The target is a DUF192 domain-containing protein from Rhodobacterales.

Target sequence: MRQFILSFMMTIWAVTAGAAQLTHCAPDAAIFQTDNGAQRIAIEVAQTADERARGLMFRDSMPQQAGMLFVYPREHDVAFWMKNTLIPLDMVFMDHSGTVVDLHENARPHDETPIPSAQPAQFVLEVNAGQARALGLLPGAIMAHNLVSQPDAAAPCK

Starting minibinder: DEGIISVADLFALVAKEHGVGASEVQAIDYSEEFFRRVKPGLSEDEILEIFIDVARKMMEEYSDHTEEEIQEHLEEVREDLREFFEEMRNQ

In silico complex, binder last:
């Protein structure tokens, strides 16, 4: 009887104890909780239409584990026209909570019909092609950043 | 180098360039209207004309422009988008 009580209490404690960890956020980093563990991505942020439109136009190169974070004022079906992208990119789509809901790997120029994210997104992270999968930035991964509304954040900041 | 633009950002930039008082949040609303009308298999010209029709609604709702001024602004938008699509094809 006493052994069953201890087992039950340990099981409950382990499940509940893992649920609410806070992240040390920084404006120049996106911190992802992934199946591969926590991943830190160095970022530049684009929050206005002008900044977002220029975000890739001024990029000569991008280091590994680095990207551009596009921030929209609300969730919507985000779709892009791609003009002469010489190097393929991964586009990571996140909802209002920072949860990854879609991933477009190896995004390349094609016939100029915009293709929306499969689910509404408020945040889009662009990284070098292959980085999203290598770092585990797959649907279900969770981004922590101060620009995610903290009451709604799936991974709140400290 | 290369340009990538979302549909919502394109409406926001059109509003800014043409003296239209729509906010970025309102530009998102117009991008959602555009997206409801765009279907697989439409030509570039059909997609362009859907964009122009939605931009007209935005200009009518959020500017003091006369109908003639709106038409002039829409022709500028049409020309700019045709150039954008031409550049995409020729690269």
């Amino acid at each position: 009887m006493r052994q069953f009580i201890l087992s039950f209490m340990m099981t409950i404690w382990a499940v509940t104890a893992g649920a609410a960890q806070l992240t040390h956020c920084a404006p120049d980093a996106a911190i992802f909780q992934t199946d591969n563990g926590a991943q830190r991505i160095a970022i530049e942020v684009a929050q206005t239409a002008d900044e977002r439109a220029r975000g890739l136009m001024f990029r000569d190169s991008m280091p590994q584990q680095a990207g551009m974070l596009f921030v929209y004022p609300r969730e919507h079906d985000v779709a892009f026209w791609m003009k002469n992208t010489l190097i393929p990119l991964d586009m990571v789509f996140m909802d209002h909570s920072g949860t990854v809901v879609d991933l477009h790997e190896n995004a390349r120029p094609h016939d100029e019909t915009p293709i929306p994210s499969a689910q509404p997104a408020q945040f889009v992270l662009e990284v070098n092609a292959g980085q999203a999968r290598a770092l585990g930035l797959l649907p279900g991964a969770i981004m922590a950043h101060n620009l995610v509304s903290q009451p709604d954040a799936a991974a709140p900041c400290k | 180098d290369e340009g990538i633009i979302s549909v919502a950002d394109l409406f926001a930039l059109v509003a800014k360039e043409h003296g239209v008082g729509a906010s970025e949040v309102q530009a998102i609303d117009y991008s959602e209207e555009f997206f409801r009308r765009v279907k697989p298999g439409l030509s570039e010209d059909e997609i362009l004309e859907i964009f122009i029709d939605v931009a007209r609604k935005m200009m009518e709702e959020y500017s003091d422009h006369t109908e003639e001024e709106i038409q002039e602004h829409l022709e500028e938008v049409r020309e700019d988008l045709r150039e954008f699509f031409e550049e995409m094809r020729n690269q």

All structures and effects on binding here are computed predictions, not measurements.

Step 1 changes I to P at binder position 4, a loop residue resting against the target's F80, M82 and M91. Predicted affinity increases relative to the start, and this variant becomes the working design. Proline keeps the same partners, while binder M88 gains contact with target W81 and binder R89 forms a salt bridge with target E112. The ring may stiffen the loop in a shape that suits this hydrophobic patch.

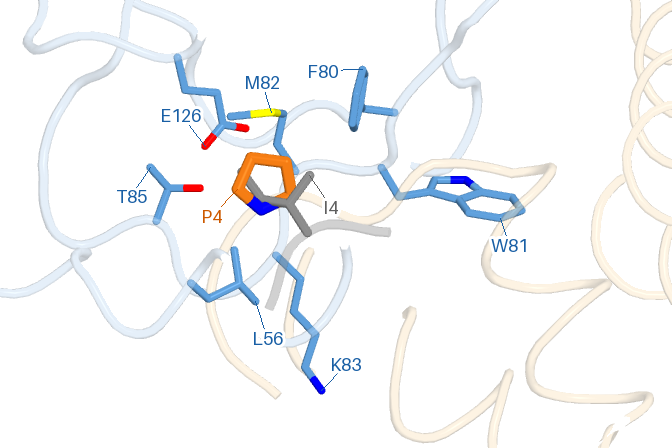
I to P at position 4, with the old side chain gray, the new one orange and target residues, including F80, W81 and M82, blue. Dashes in these pictures mark polar contacts in a single prediction; the description keeps to bonds found in a majority of the models.

Step 2 pairs D to E at position 1 with E to M at position 2, where the binder's terminal loop only grazes the target around K83. The variant is predicted to bind about as well as the working design, which stays unchanged. Both new residues brush target M57, but their contacts are probably too light to matter.

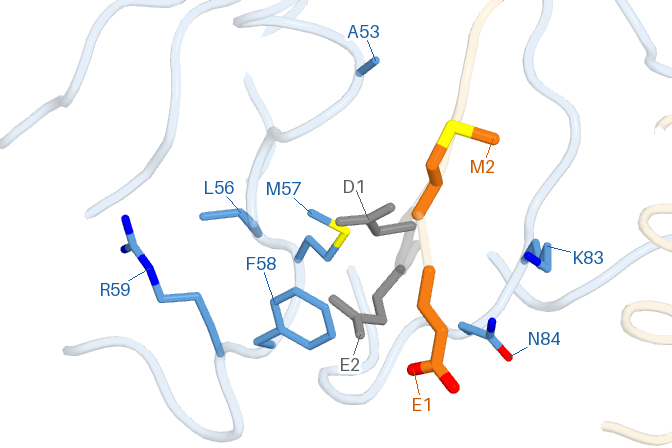
D to E at position 1 and E to M at position 2, near target M57, K83 and N84.

Step 3 changes E to V at position 24 in helix 2. The glutamate lies against target T48 and A49, hydrogen-bonds to the A49 backbone and forms a salt bridge with R52. The model reports severely impaired binding, and the mutation is dropped. Valine only skims the surface and can make neither polar bond, which likely explains much of the loss.

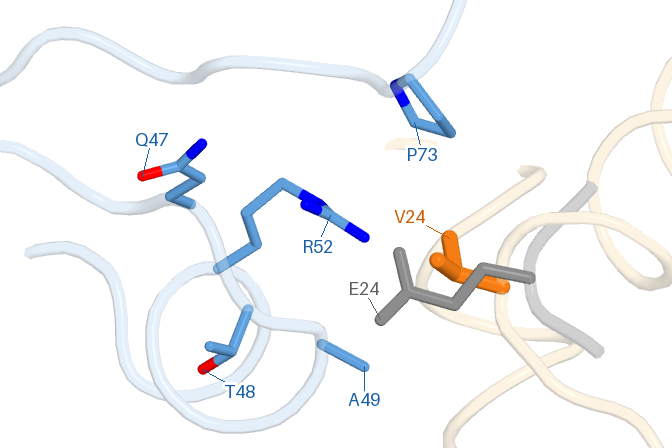
E to V at position 24, near target T48, A49 and R52.

Step 4 combines E to D at position 44 in helix 3 with M to R at position 88 in helix 4. The glutamate sits beside the like-charged target E112, and the methionine touches target W81, M82, K83 and E112. Predicted affinity is compromised, so neither is kept. Aspartate makes no lasting contact, and arginine hydrogen-bonds to the backbone of target D111 and E112. Losing the methionine's packing may outweigh those bonds, though either mutation could be responsible.

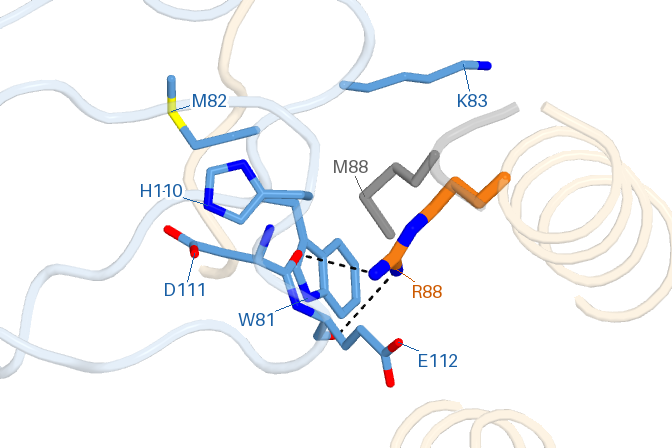
M to R at position 88, near target W81, D111 and E112.

Step 5 changes V to M at position 7 in helix 1 and I to F at position 47 in helix 3. The valine contacts target A79, W81 and P114, and the isoleucine meets target E112. The computed outcome is a decline in binding, and the pair is set aside. Methionine retains a backbone hydrogen bond to target A79 but loses the packing there, while phenylalanine reaches target W81, T113 and P114. Binder F34 loses contact with that tryptophan, suggesting crowding.

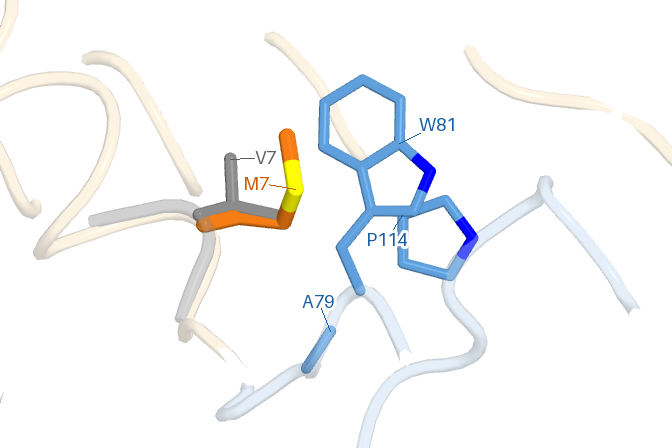
V to M at position 7, near target A79, W81 and P114.

Step 6 tries D to V at position 9 in helix 1, where aspartate touches target A49 and forms a salt bridge with R52. Binding drops sharply, per the model, so aspartate stays. The variant cannot be placed reliably on the target, which leaves the missing negative charge as a plausible but unconfirmed cause.

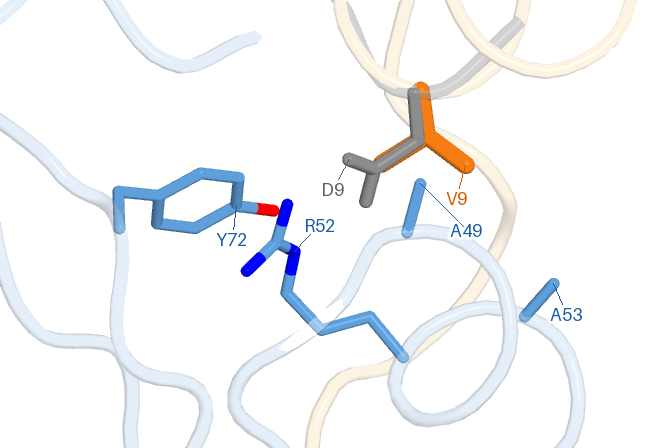
D to V at position 9, laid onto the earlier design's pose near target A49 and R52.

Step 7 changes G to K at position 3, a loop residue in faint contact with target W81, K83, N84 and T85. Predicted affinity is greatly decreased relative to the working design, and glycine is retained. Lysine reaches target M57, while binder V7 loses its packing against target A79. The loop may need glycine's small size or backbone freedom.

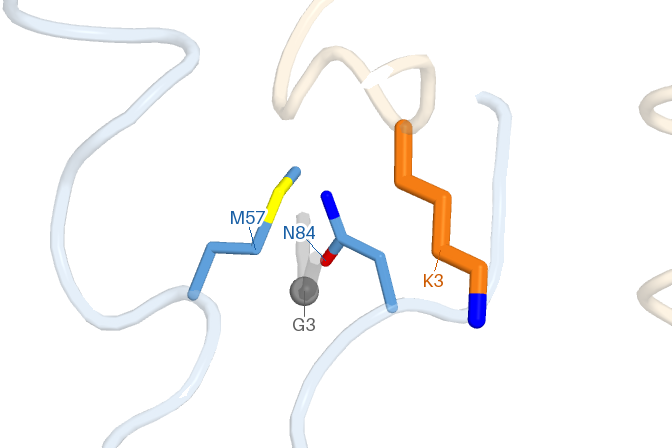
G to K at position 3, with the old binder laid onto the new pose near target M57 and N84.

Step 8 changes I to M at position 5, whose backbone hydrogen-bonds to that of target W81. Versus the working design, the variant is expected to bind worse and is discarded. The bond survives and methionine touches target A53, but binder P4 loses target M91. A branched side chain may brace this loop better than a flexible one.

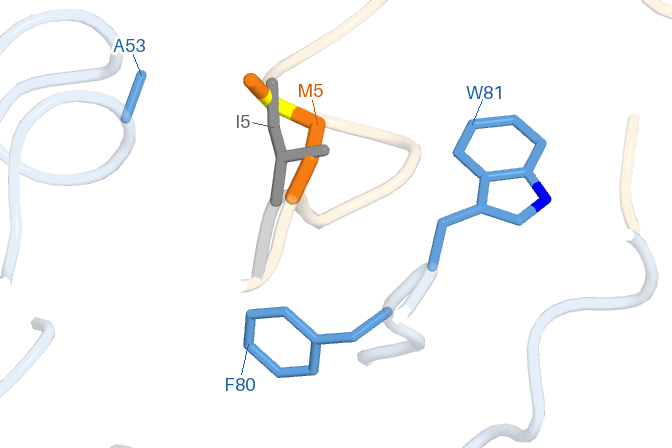
I to M at position 5, near target A53, F80 and W81.

Step 9 changes E to T at position 24, replacing the glutamate that bonds to target A49 and R52. The model indicates impaired binding, so glutamate remains. Threonine leans against target P73 instead. Although polar, it is uncharged and probably too short to reach the former partners.

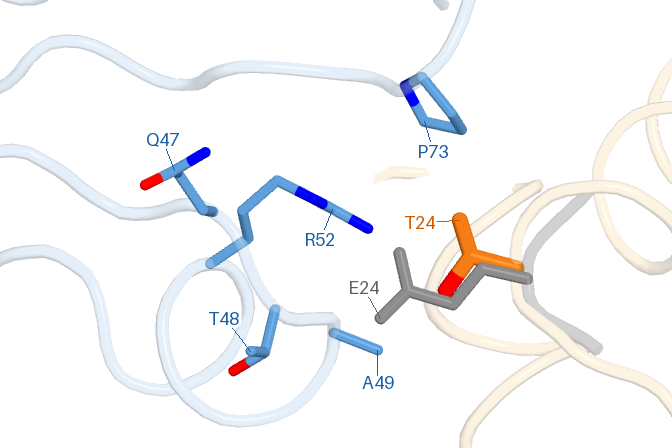
E to T at position 24, near target A49, R52 and P73.

Step 10 changes D to Q at position 9, the aspartate paired with target R52. Predicted affinity is heavily compromised, and the mutation is dropped. No dependable binding arrangement emerges. Since polar glutamine and nonpolar valine both fare so poorly, the position seems to need a negative charge, perhaps on a short side chain.

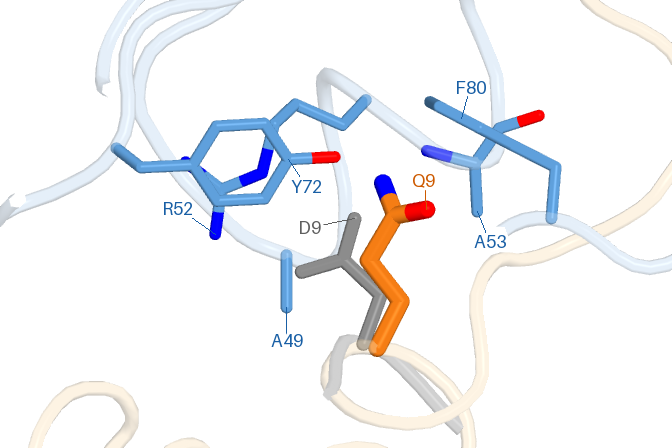
D to Q at position 9, laid onto the earlier design's pose near target A49, R52 and Y72.

Step 11 changes A to S at position 8 in helix 1, where alanine just brushes target H76. The computed outcome is an improvement in binding, and serine joins the working design. It sits against the histidine and hydrogen-bonds to it, apparently adding a polar anchor with little extra bulk.

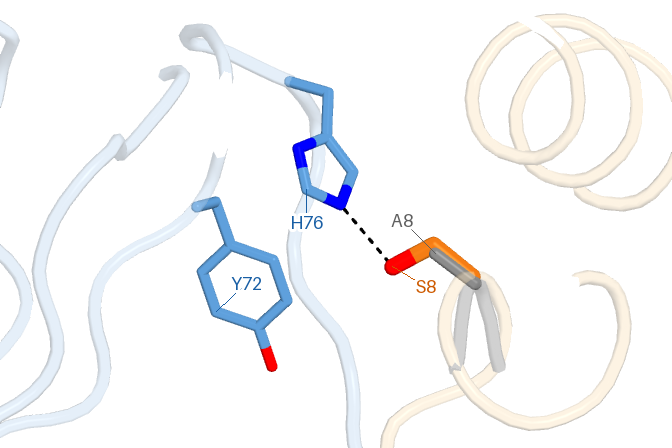
A to S at position 8, near target Y72 and H76.

Step 12 tries E to A at position 24, trimming the side chain that meets target T48, A49 and R52. Modelled binding drops, and the working design stands. Alanine only grazes target P73. Valine, threonine and alanine all forfeit the same hydrogen bond and salt bridge, pointing to the carboxylate as the useful feature.

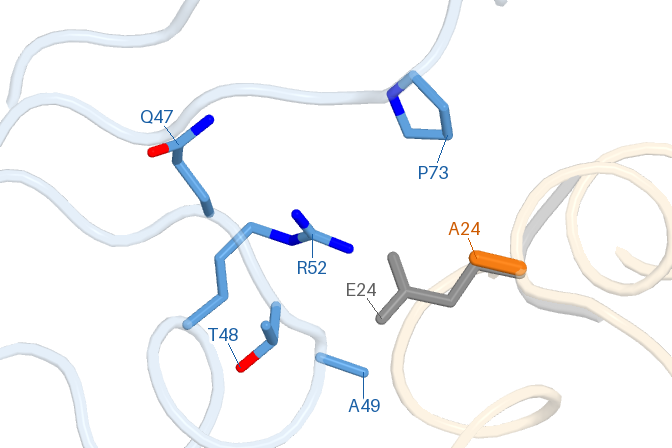
E to A at position 24, near target A49, R52 and P73.

Step 13 changes P to I at position 4, restoring the starting residue where proline contacts target F80, M82 and M91. Predicted affinity decreases relative to the working design, so proline stays. Isoleucine here misses target M91, and binder S6 loses its packing against target Y72. This agrees with step 1 and with the idea that proline organizes the loop.

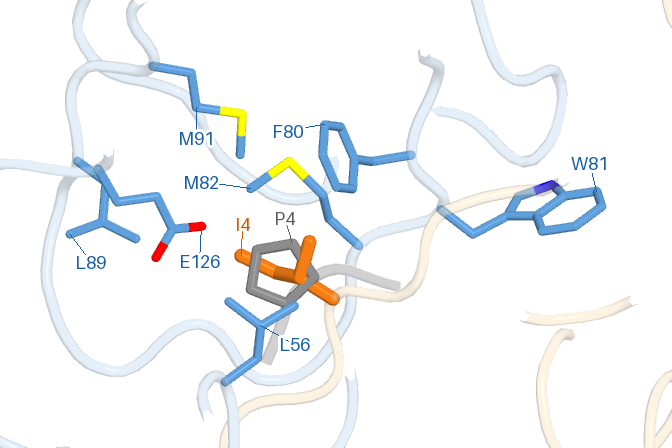
P to I at position 4, near target F80, M82 and M91.

Step 14 combines L to M at position 10 in helix 1 with F to L at position 35 in helix 2. The old leucine touches target W81, and the phenylalanine covers target A79, P114 and P116. Versus the working design, the pair is predicted to bind better, and both are carried forward. Methionine keeps the tryptophan contact, the new leucine meets target D77, A79 and P114, and binder F34 gains target P114. The hydrophobic surfaces may fit more closely, but neither mutation can be credited alone.

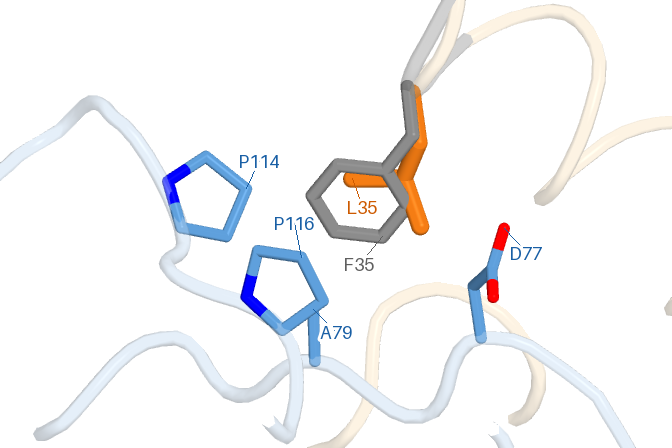
F to L at position 35, near target D77, A79, P114 and P116.

Step 15 changes S to H at position 8, the serine bonded to target H76. The model reports impaired binding, and serine is retained. Histidine contacts target Y72 and P73 instead, and binder E32 also loses touch with target H76. The ring is probably too bulky to bond where the hydroxyl does.

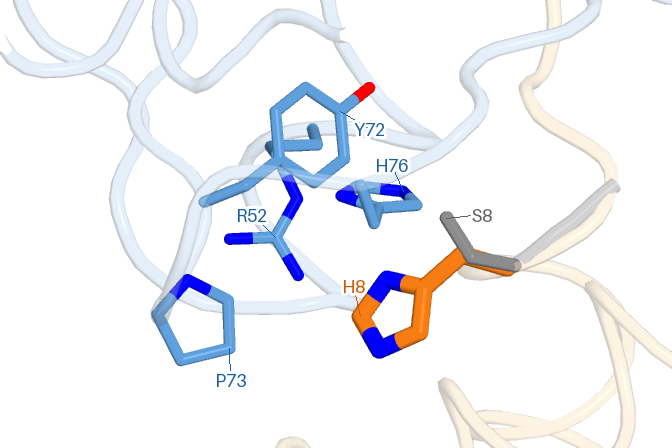
S to H at position 8, near target Y72, P73 and H76.

Step 16 changes E to D at position 87 in helix 4, which forms a salt bridge with target K83. Predicted affinity is essentially unaltered, so the working design keeps glutamate. Aspartate makes the same bridge, suggesting that either length serves.

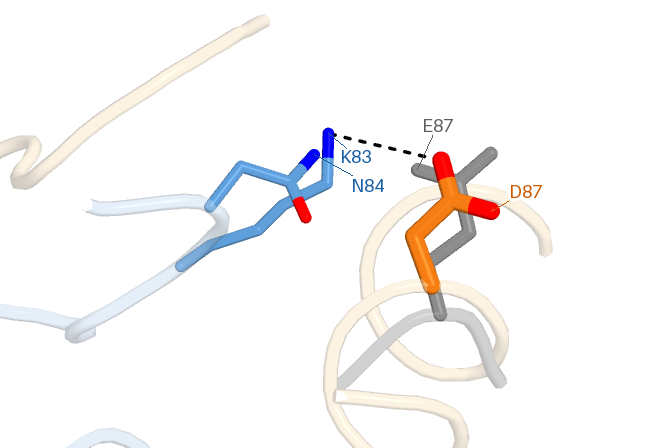
E to D at position 87, near target K83 and N84.

The best design overall carries P4, S8, M10 and L35, and is predicted to bind far better than the start.

Final sequence: DEGPISVSDMFALVAKEHGVGASEVQAIDYSEEFLRRVKPGLSEDEILEIFIDVARKMMEEYSDHTEEEIQEHLEEVREDLREFFEEMRNQ

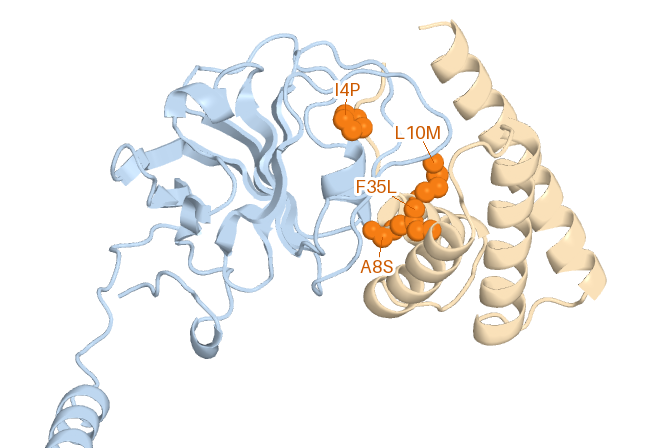
The whole final complex, with the target pale blue, the binder pale orange and side chains that differ from the start as orange spheres.

Against this target, the predictions favor acidic binder residues D9 and E24 facing target R52, and a small hydrogen-bonding residue, S8, beside target H76. They favor glycine, proline and isoleucine at binder positions 3 to 5, with the backbone at positions 5 and 7 bonded to target W81 and A79. Around target W81 and P114, they favor a close hydrophobic fit, supplied here by binder residues including V7, M10, F34, L35 and M88. Either acid serves at binder position 87, and positions 1 and 2 seem to matter little. The changes to avoid are neutralizing position 9 or 24, placing a bulky residue at 3 or 8 and, less certainly, crowding target W81 or replacing its hydrophobic partners with charged ones.